Side-chain changes in a minibinder against an ArsC family protein

A leucine in the C-terminal loop of the target, an ArsC family protein from an unclassified Bacteriovorax, gave this site its character: it sat between two aspartates, a hydrophobic side chain in acidic surroundings. An 86-residue helical minibinder was modelled against it. All structures and effects on binding described here were predicted by computation, not measured.

Target sequence: MEYIIWGVGNDDQIGKLIDILNEFEIEVEFRDFRDHPPEFEDLQKWGEFEGEEFPINLRSTFFKKNKKNYDKLNTAKKAEWLARNYHVISRPIIEDGNGEVLSIGGRPERLLKTVFNLNLRDLDF

Starting binder sequence: SKEEDKALEKLERRRFLRFIFEVNQKYRDSPLLQRKIIQFIKDYMKKRKELIAAGLSPAERFELLEELKEEFRKYLEEADKEEKAQ

Modelled complex:
């Protein structure tokens, strides 16, 4: 595959992105956090891309409510917590085929422009 | 047949979109070539409409549009060489 996209499979925005990439015949492997929990190394790599310990959507109300308890956990327990509470992980995460992180977050049209260098308006979508 | 025509039109669209993705990625660091690719997209769509209006079949259009893409691929390769030679 040429790219890996991580997220949650019932997200309509991620579904739109994948459908468009399929129209371009771009080879994408989708990894759903629900059945493909990220490993510690995945979470650490994503956090480093954002300049953080782990890739947390800080705007998540669920995370805000749990932040004090989360902050008391050691690093290994934080990663386990995030794998169980995957809705707080910043998403989508786009990697190239070698596992290098290209982007975290964003809407499909912006990602098509910034990651894939595609402007749908020029292509009459 | 009508089914074959629809399959050819789908194939033509998918091959065009893949071609644009490939050249956009290959020449992503050249603002000049990026502008050429944008213009080619417009020229391709205009040519496709002209061929439909002229009554060409999907098979005839597919062959001509594939040739147009190959000419542009060669043009991009030459323009890239010129840019790098400066």
């Amino acid at each position: 595959m040429e790219y890996i996209i991580w997220g949650v499979g019932n997200d309509d925005q991620i579904g739109k992105l994948i459908d468009i990439l399929n129209e371009f015949e771009i080879e994408v492997e989708f990894r759903d956090f629900r059945d493909h929990p990220p490993e510690f190394e995945d979470l650490q790599k994503w956090g480093e891309f954002e300049g953080e310990e782990f890739p947390i959507n800080l705007r998540s109300t669920f995370f805000k409510k749990n932040k004090k308890n989360y902050d008391k956990l050691n690093t290994a327990k934080k990663a386990e917590w995030l794998a169980r509470n995957y809705h707080v992980i910043s998403r989508p995460i786009i990697e190239d085929g070698n596992g290098e992180v290209l982007s975290i977050g964003g809407r499909p049209e912006r990602l098509l422009k910034t990651v894939f260098n595609l402007n749908l308006r020029d292509l009459d979508f | 047949s009508k089914e074959e025509d629809k399959a050819l039109e789908k194939l033509e669209r998918r091959r065009f979109l893949r071609f644009i993705f490939e050249v956009n990625q290959k020449y992503r660091d050249s603002p000049l070539l990026q502008r050429k690719i944008i213009q080619f997209i417009k020229d391709y769509m205009k040519k496709r409409k002209e061929l439909i209006a002229a009554g060409l079949s999907p098979a005839e259009r597919f062959e001509l549009l594939e040739e147009l893409k190959e000419e542009f691929r060669k043009y991009l390769e030459e323009a890239d060489k010129e840019e790098k030679a400066q």

That leucine, target L123, was surrounded by binder F16, L17 and I20 from helix 1 and I41 from helix 2. Helix 1 also met the target's aromatic Y3, F24 and F116 and its acidic E2, E23 and E25. Each step mutated the baseline, meaning the best design so far, and was compared with it.

Step 1. L17Y was predicted to impair binding. The helix 1 leucine had nestled among target E23, F24, L123 and F125, and the tyrosine variant could not be placed reliably. A larger ring with a polar hydroxyl probably fitted this space poorly. L17 stayed.

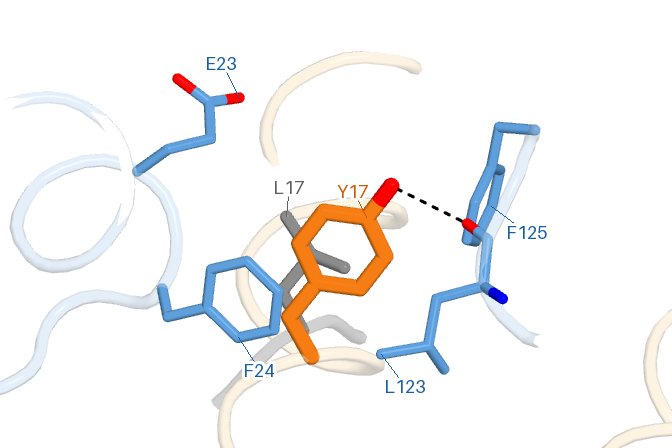
L17Y, with the old side chain in gray, the new one in orange and target E23, F24, L123 and F125 in blue. Dashes in these pictures mark polar contacts in a single prediction; the text follows the consensus of the predictions, so the two can differ.

Step 2. The I41R variant was expected to be a much weaker binder and was discarded. The isoleucine had rested against target L123; with arginine, the binding geometry became uncertain. Putting a charge into this hydrophobic contact was the likely cost.

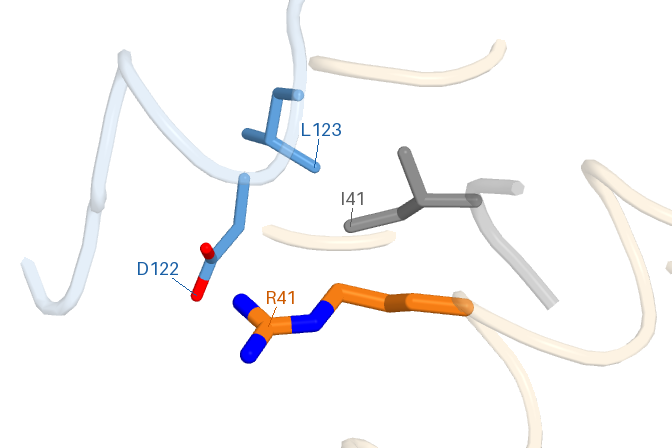
I41R beside target D122 and L123.

Step 3. L17S was predicted to impair binding severely, so leucine was again retained. No dependable model of the complex emerged, but serine was presumably too small and polar to cover target F24, L123 and F125. Taken with tyrosine, it suggested that both size and hydrophobicity mattered here.

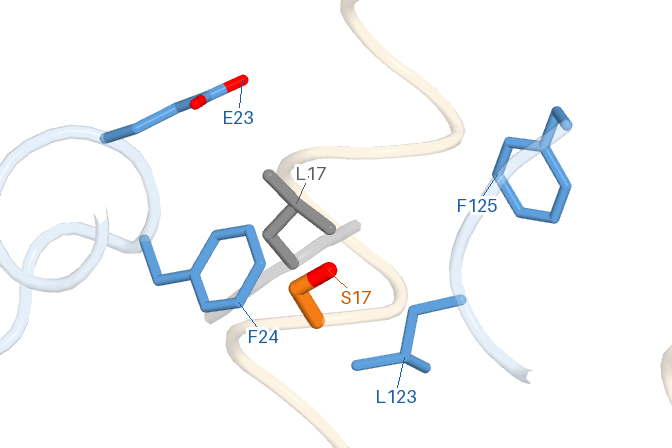
L17S with target E23, F24, L123 and F125.

Step 4. Q25L/R28F was expected to give a far weaker binder and was dropped. Q25, in helix 1, had hydrogen-bonded to target Y3, while the loop residue R28 only grazed target T114, V115 and N117. Leucine's side chain cannot make that bond, but the variant's placement was uncertain and neither mutation was tested alone.

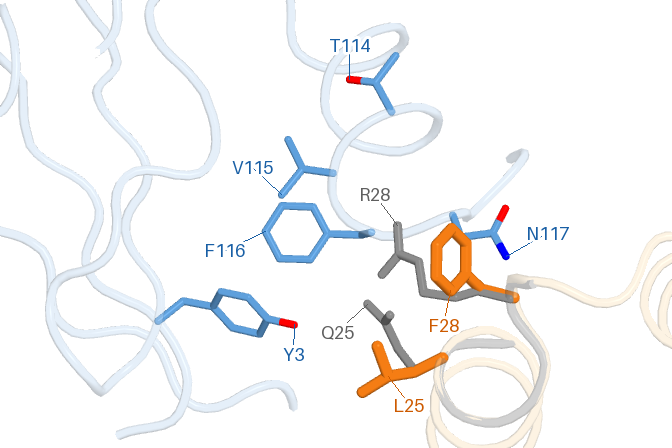
Q25L/R28F laid onto the earlier design's pose, with target Y3, T114, V115, F116 and N117.

Step 5. I38K was predicted to improve binding and entered the baseline. Old and new side chains alike just brushed target D122 from helix 2, and binder R13 lost its salt bridge to target E23. The contacts did not explain the gain, though lysine may have complemented the nearby negative charge.

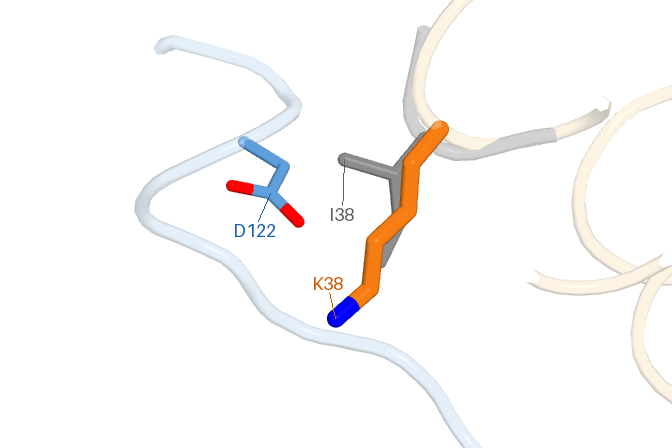
I38K near target D122.

Step 6. With R13T/R14H, the design was expected to be a much weaker binder, and the baseline stood. In helix 1, R13 had hydrogen-bonded to the backbone of target L123, and R14 had formed a salt bridge with target E25. The variant had no well-defined bound arrangement, perhaps because both replacements gave up reach and positive charge.

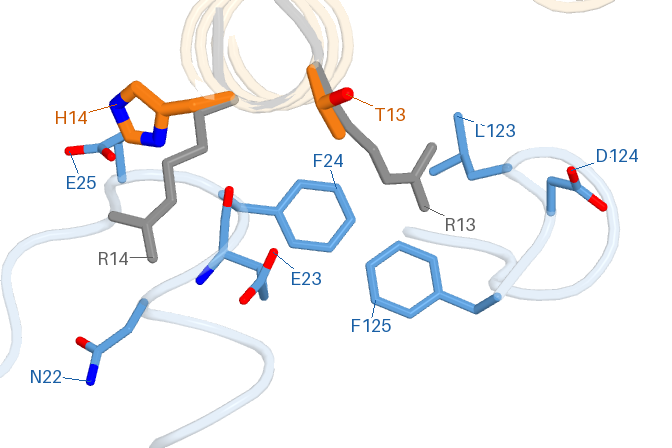
R13T/R14H superimposed on the earlier design's pose, with target N22 to E25 and L123 to F125.

Step 7. F62L was predicted to impair binding greatly and was rejected. Neither residue made lasting contact with the target from helix 3. Elsewhere, target F125 exchanged binder L17 for R13 and F16 as partners, and R13 regained its salt bridge to target E23. The smaller side chain may have altered how the binder's helices supported the interface.

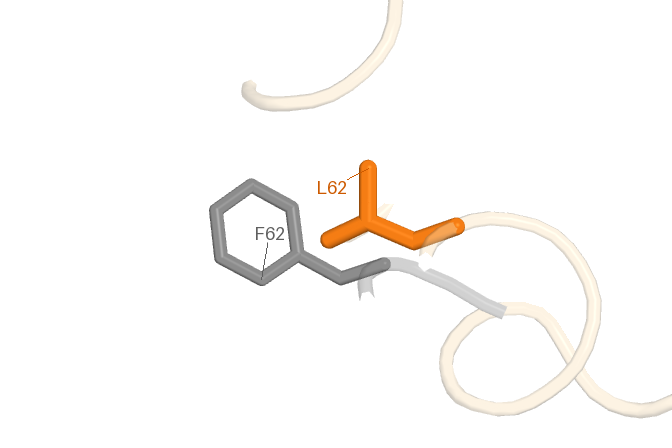
F62L, with no target residue close enough to be drawn.

Step 8. The A53K/E63K variant was expected to be a stronger binder and became the baseline. These positions, in helices 2 and 3 respectively, had no persistent target contact before or after. Added positive charge plausibly favored the acidic target at a distance, but neither mutation could be credited separately.

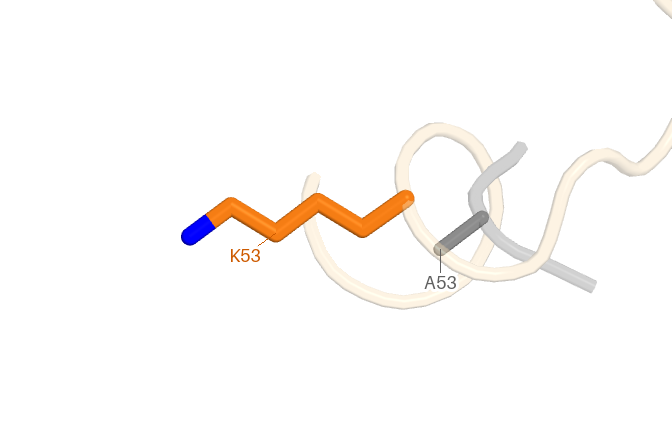
A53K, with no target residue near enough to show.

Step 9. R13E was predicted to impair binding sharply and was not kept. Arginine had hydrogen-bonded to the backbone of target L123 and D124, whereas glutamate lay against target F125. Binder F16, M45 and R48 also picked up F125, while F16 left target L123 and R18 left target F24. Lost hydrogen bonds and repulsion from the acidic tail probably outweighed the new packing.

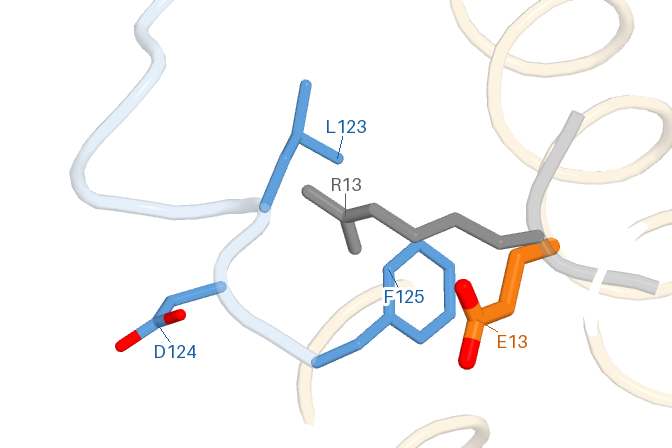
R13E beside target L123, D124 and F125.

Step 10. R14I was expected to yield a far weaker binder, so arginine remained. Besides lying against target E25 and pairing with its charge, R14 had donated a hydrogen bond to the backbone of target N22. Isoleucine offers neither polar interaction, which may explain why the variant could not be positioned with confidence.

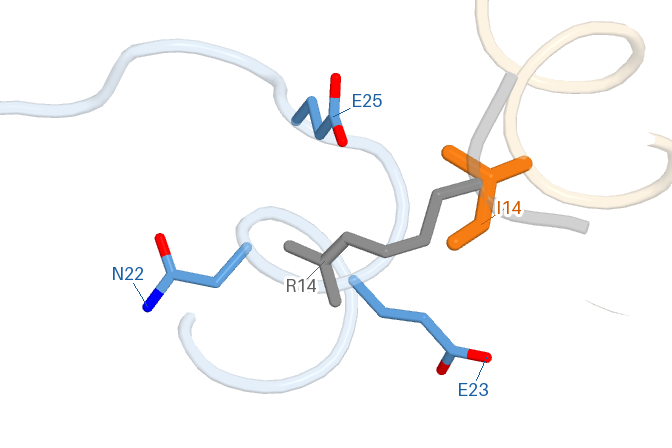
R14I with target N22, E23 and E25.

Step 11. Q34T was predicted to leave binding about the same, and the baseline was unchanged. The helix 2 glutamine had hydrogen-bonded to target N117, while the shorter threonine made no stable contact. That bond apparently contributed little.

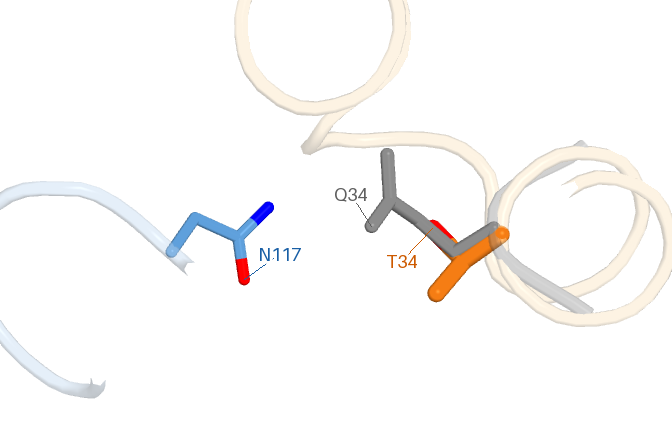
Q34T near target N117.

Step 12. R18W was predicted to impair binding severely and was set aside. From helix 1, arginine had formed a salt bridge with target E2, leaned on F24 and E25, and hydrogen-bonded to the E25 backbone. The variant's orientation was unresolved; a bulky, neutral ring presumably could not replace this combination.

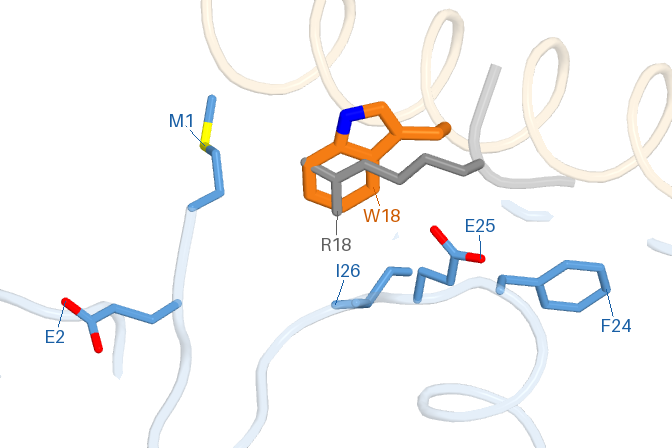
R18W with target M1, E2, F24, E25 and I26.

Step 13. The R14M/R28I variant was expected to be a much weaker binder and went no further. Methionine still touched target E25 but lacked the salt bridge and the hydrogen bond to target N22. Binder position 28 skimmed target N117 in both designs. The lost polar contacts were the likelier cause, although the pair did not establish this.

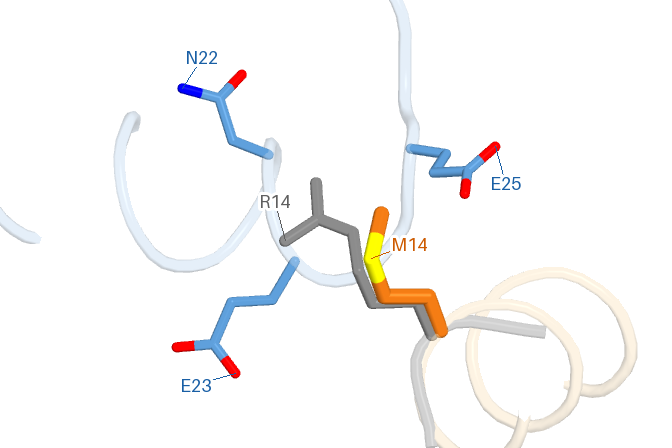
R14M beside target N22, E23 and E25.

Step 14. R14H alone was predicted to impair binding greatly and was rejected. The complex could not be modelled reliably. Histidine, shorter and mostly neutral, probably could not sustain arginine's bonds to target N22 and E25. This mutation might therefore have sufficed for the loss in step 6.

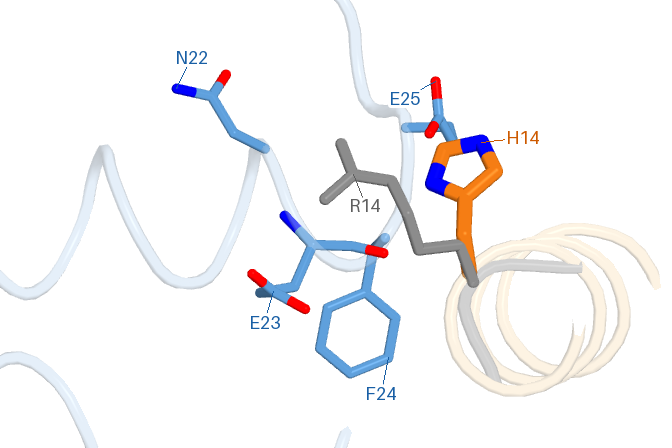
R14H laid onto the earlier design's pose, with target N22, E23, F24 and E25.

Step 15. F21A was expected to produce a far weaker binder, and phenylalanine stayed. Its ring had projected from helix 1 into a cluster of target Y3, I26, F116 and L118. Alanine gave no trustworthy placement, presumably because a methyl group left this hydrophobic patch unfilled.

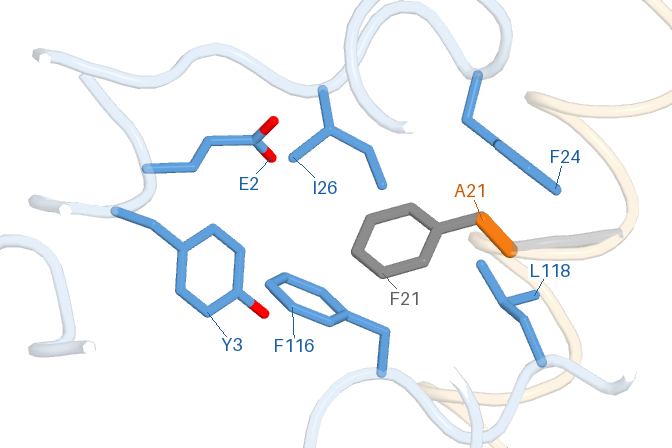
F21A superimposed on the earlier design's pose, with target E2, Y3, F24, I26, F116 and L118.

Step 16. M45K was predicted to improve binding and joined the baseline. The helix 2 methionine had touched target L123; lysine instead hydrogen-bonded to the backbone of target D122 and formed a salt bridge with D124. Unlike binder position 41, one turn away, this position apparently let a positive charge reach the polar groups around the leucine.

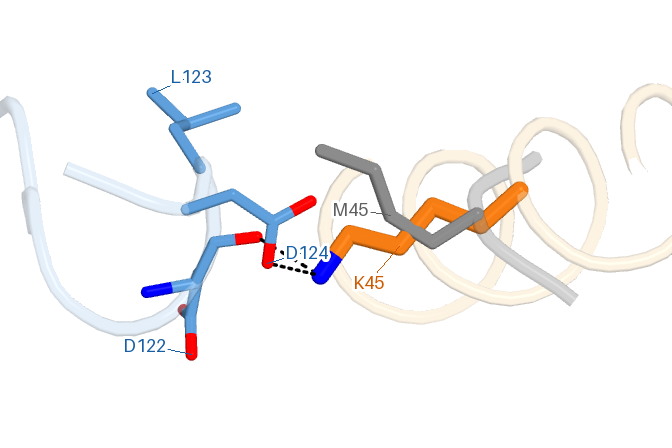
M45K with target D122, L123 and D124.

Step 17. Q34R was predicted to make little difference to binding and was not adopted. Arginine lost the hydrogen bond to target N117 and found no regular partner, and binder N24 lost its backbone bond to N117. New links, from binder Q25 to target N117 and from binder R14 to target E23, may have compensated.

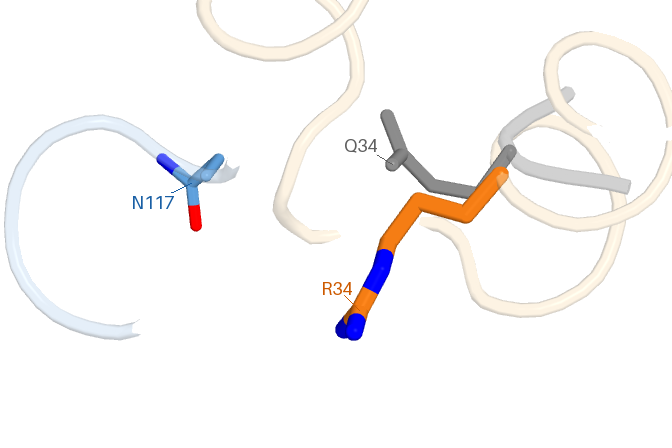
Q34R near target N117.

The best design overall carried I38K/M45K/A53K/E63K. Its interface was modelled with confidence, and it was expected to be a far stronger binder than the starting design.

Final binder sequence: SKEEDKALEKLERRRFLRFIFEVNQKYRDSPLLQRKIKQFIKDYKKKRKELIKAGLSPAERFKLLEELKEEFRKYLEEADKEEKAQ

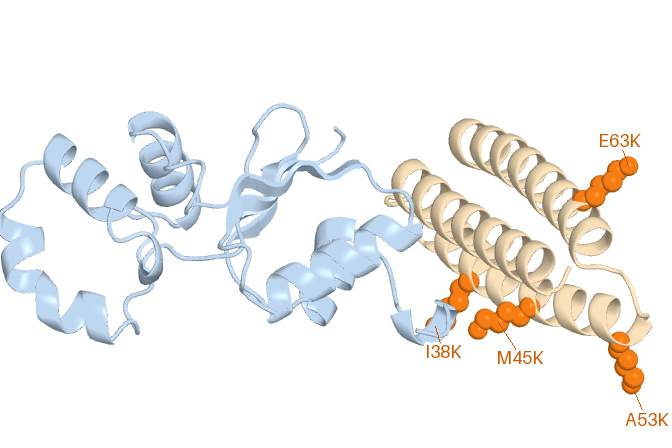
The final complex, with the target in pale blue, the binder in pale orange and the side chains that differ from the start as orange spheres.

Against this target, the predictions favored a hydrophobic center bordered by positive charge. The center called for a medium-sized aliphatic side chain at binder position 17, a large hydrophobic one such as phenylalanine at 21, and a nonpolar one at 41. Binder F16 and I20 also covered target L123 but were never varied.

At the border, arginine was preferred at binder positions 13, 14 and 18, where it bonded to the target's backbone or to its E2 and E25. Lysine was favored at 45, facing target D124, and also at 38 and jointly at 53 and 63, with little or no direct contact. Binder position 34 tolerated both replacements tried. The predictions argued against shrinking or charging the center, trading the border arginines for neutral or acidic residues, introducing Q25L/R28F together, and replacing binder F62 with leucine, even though it lay outside the interface.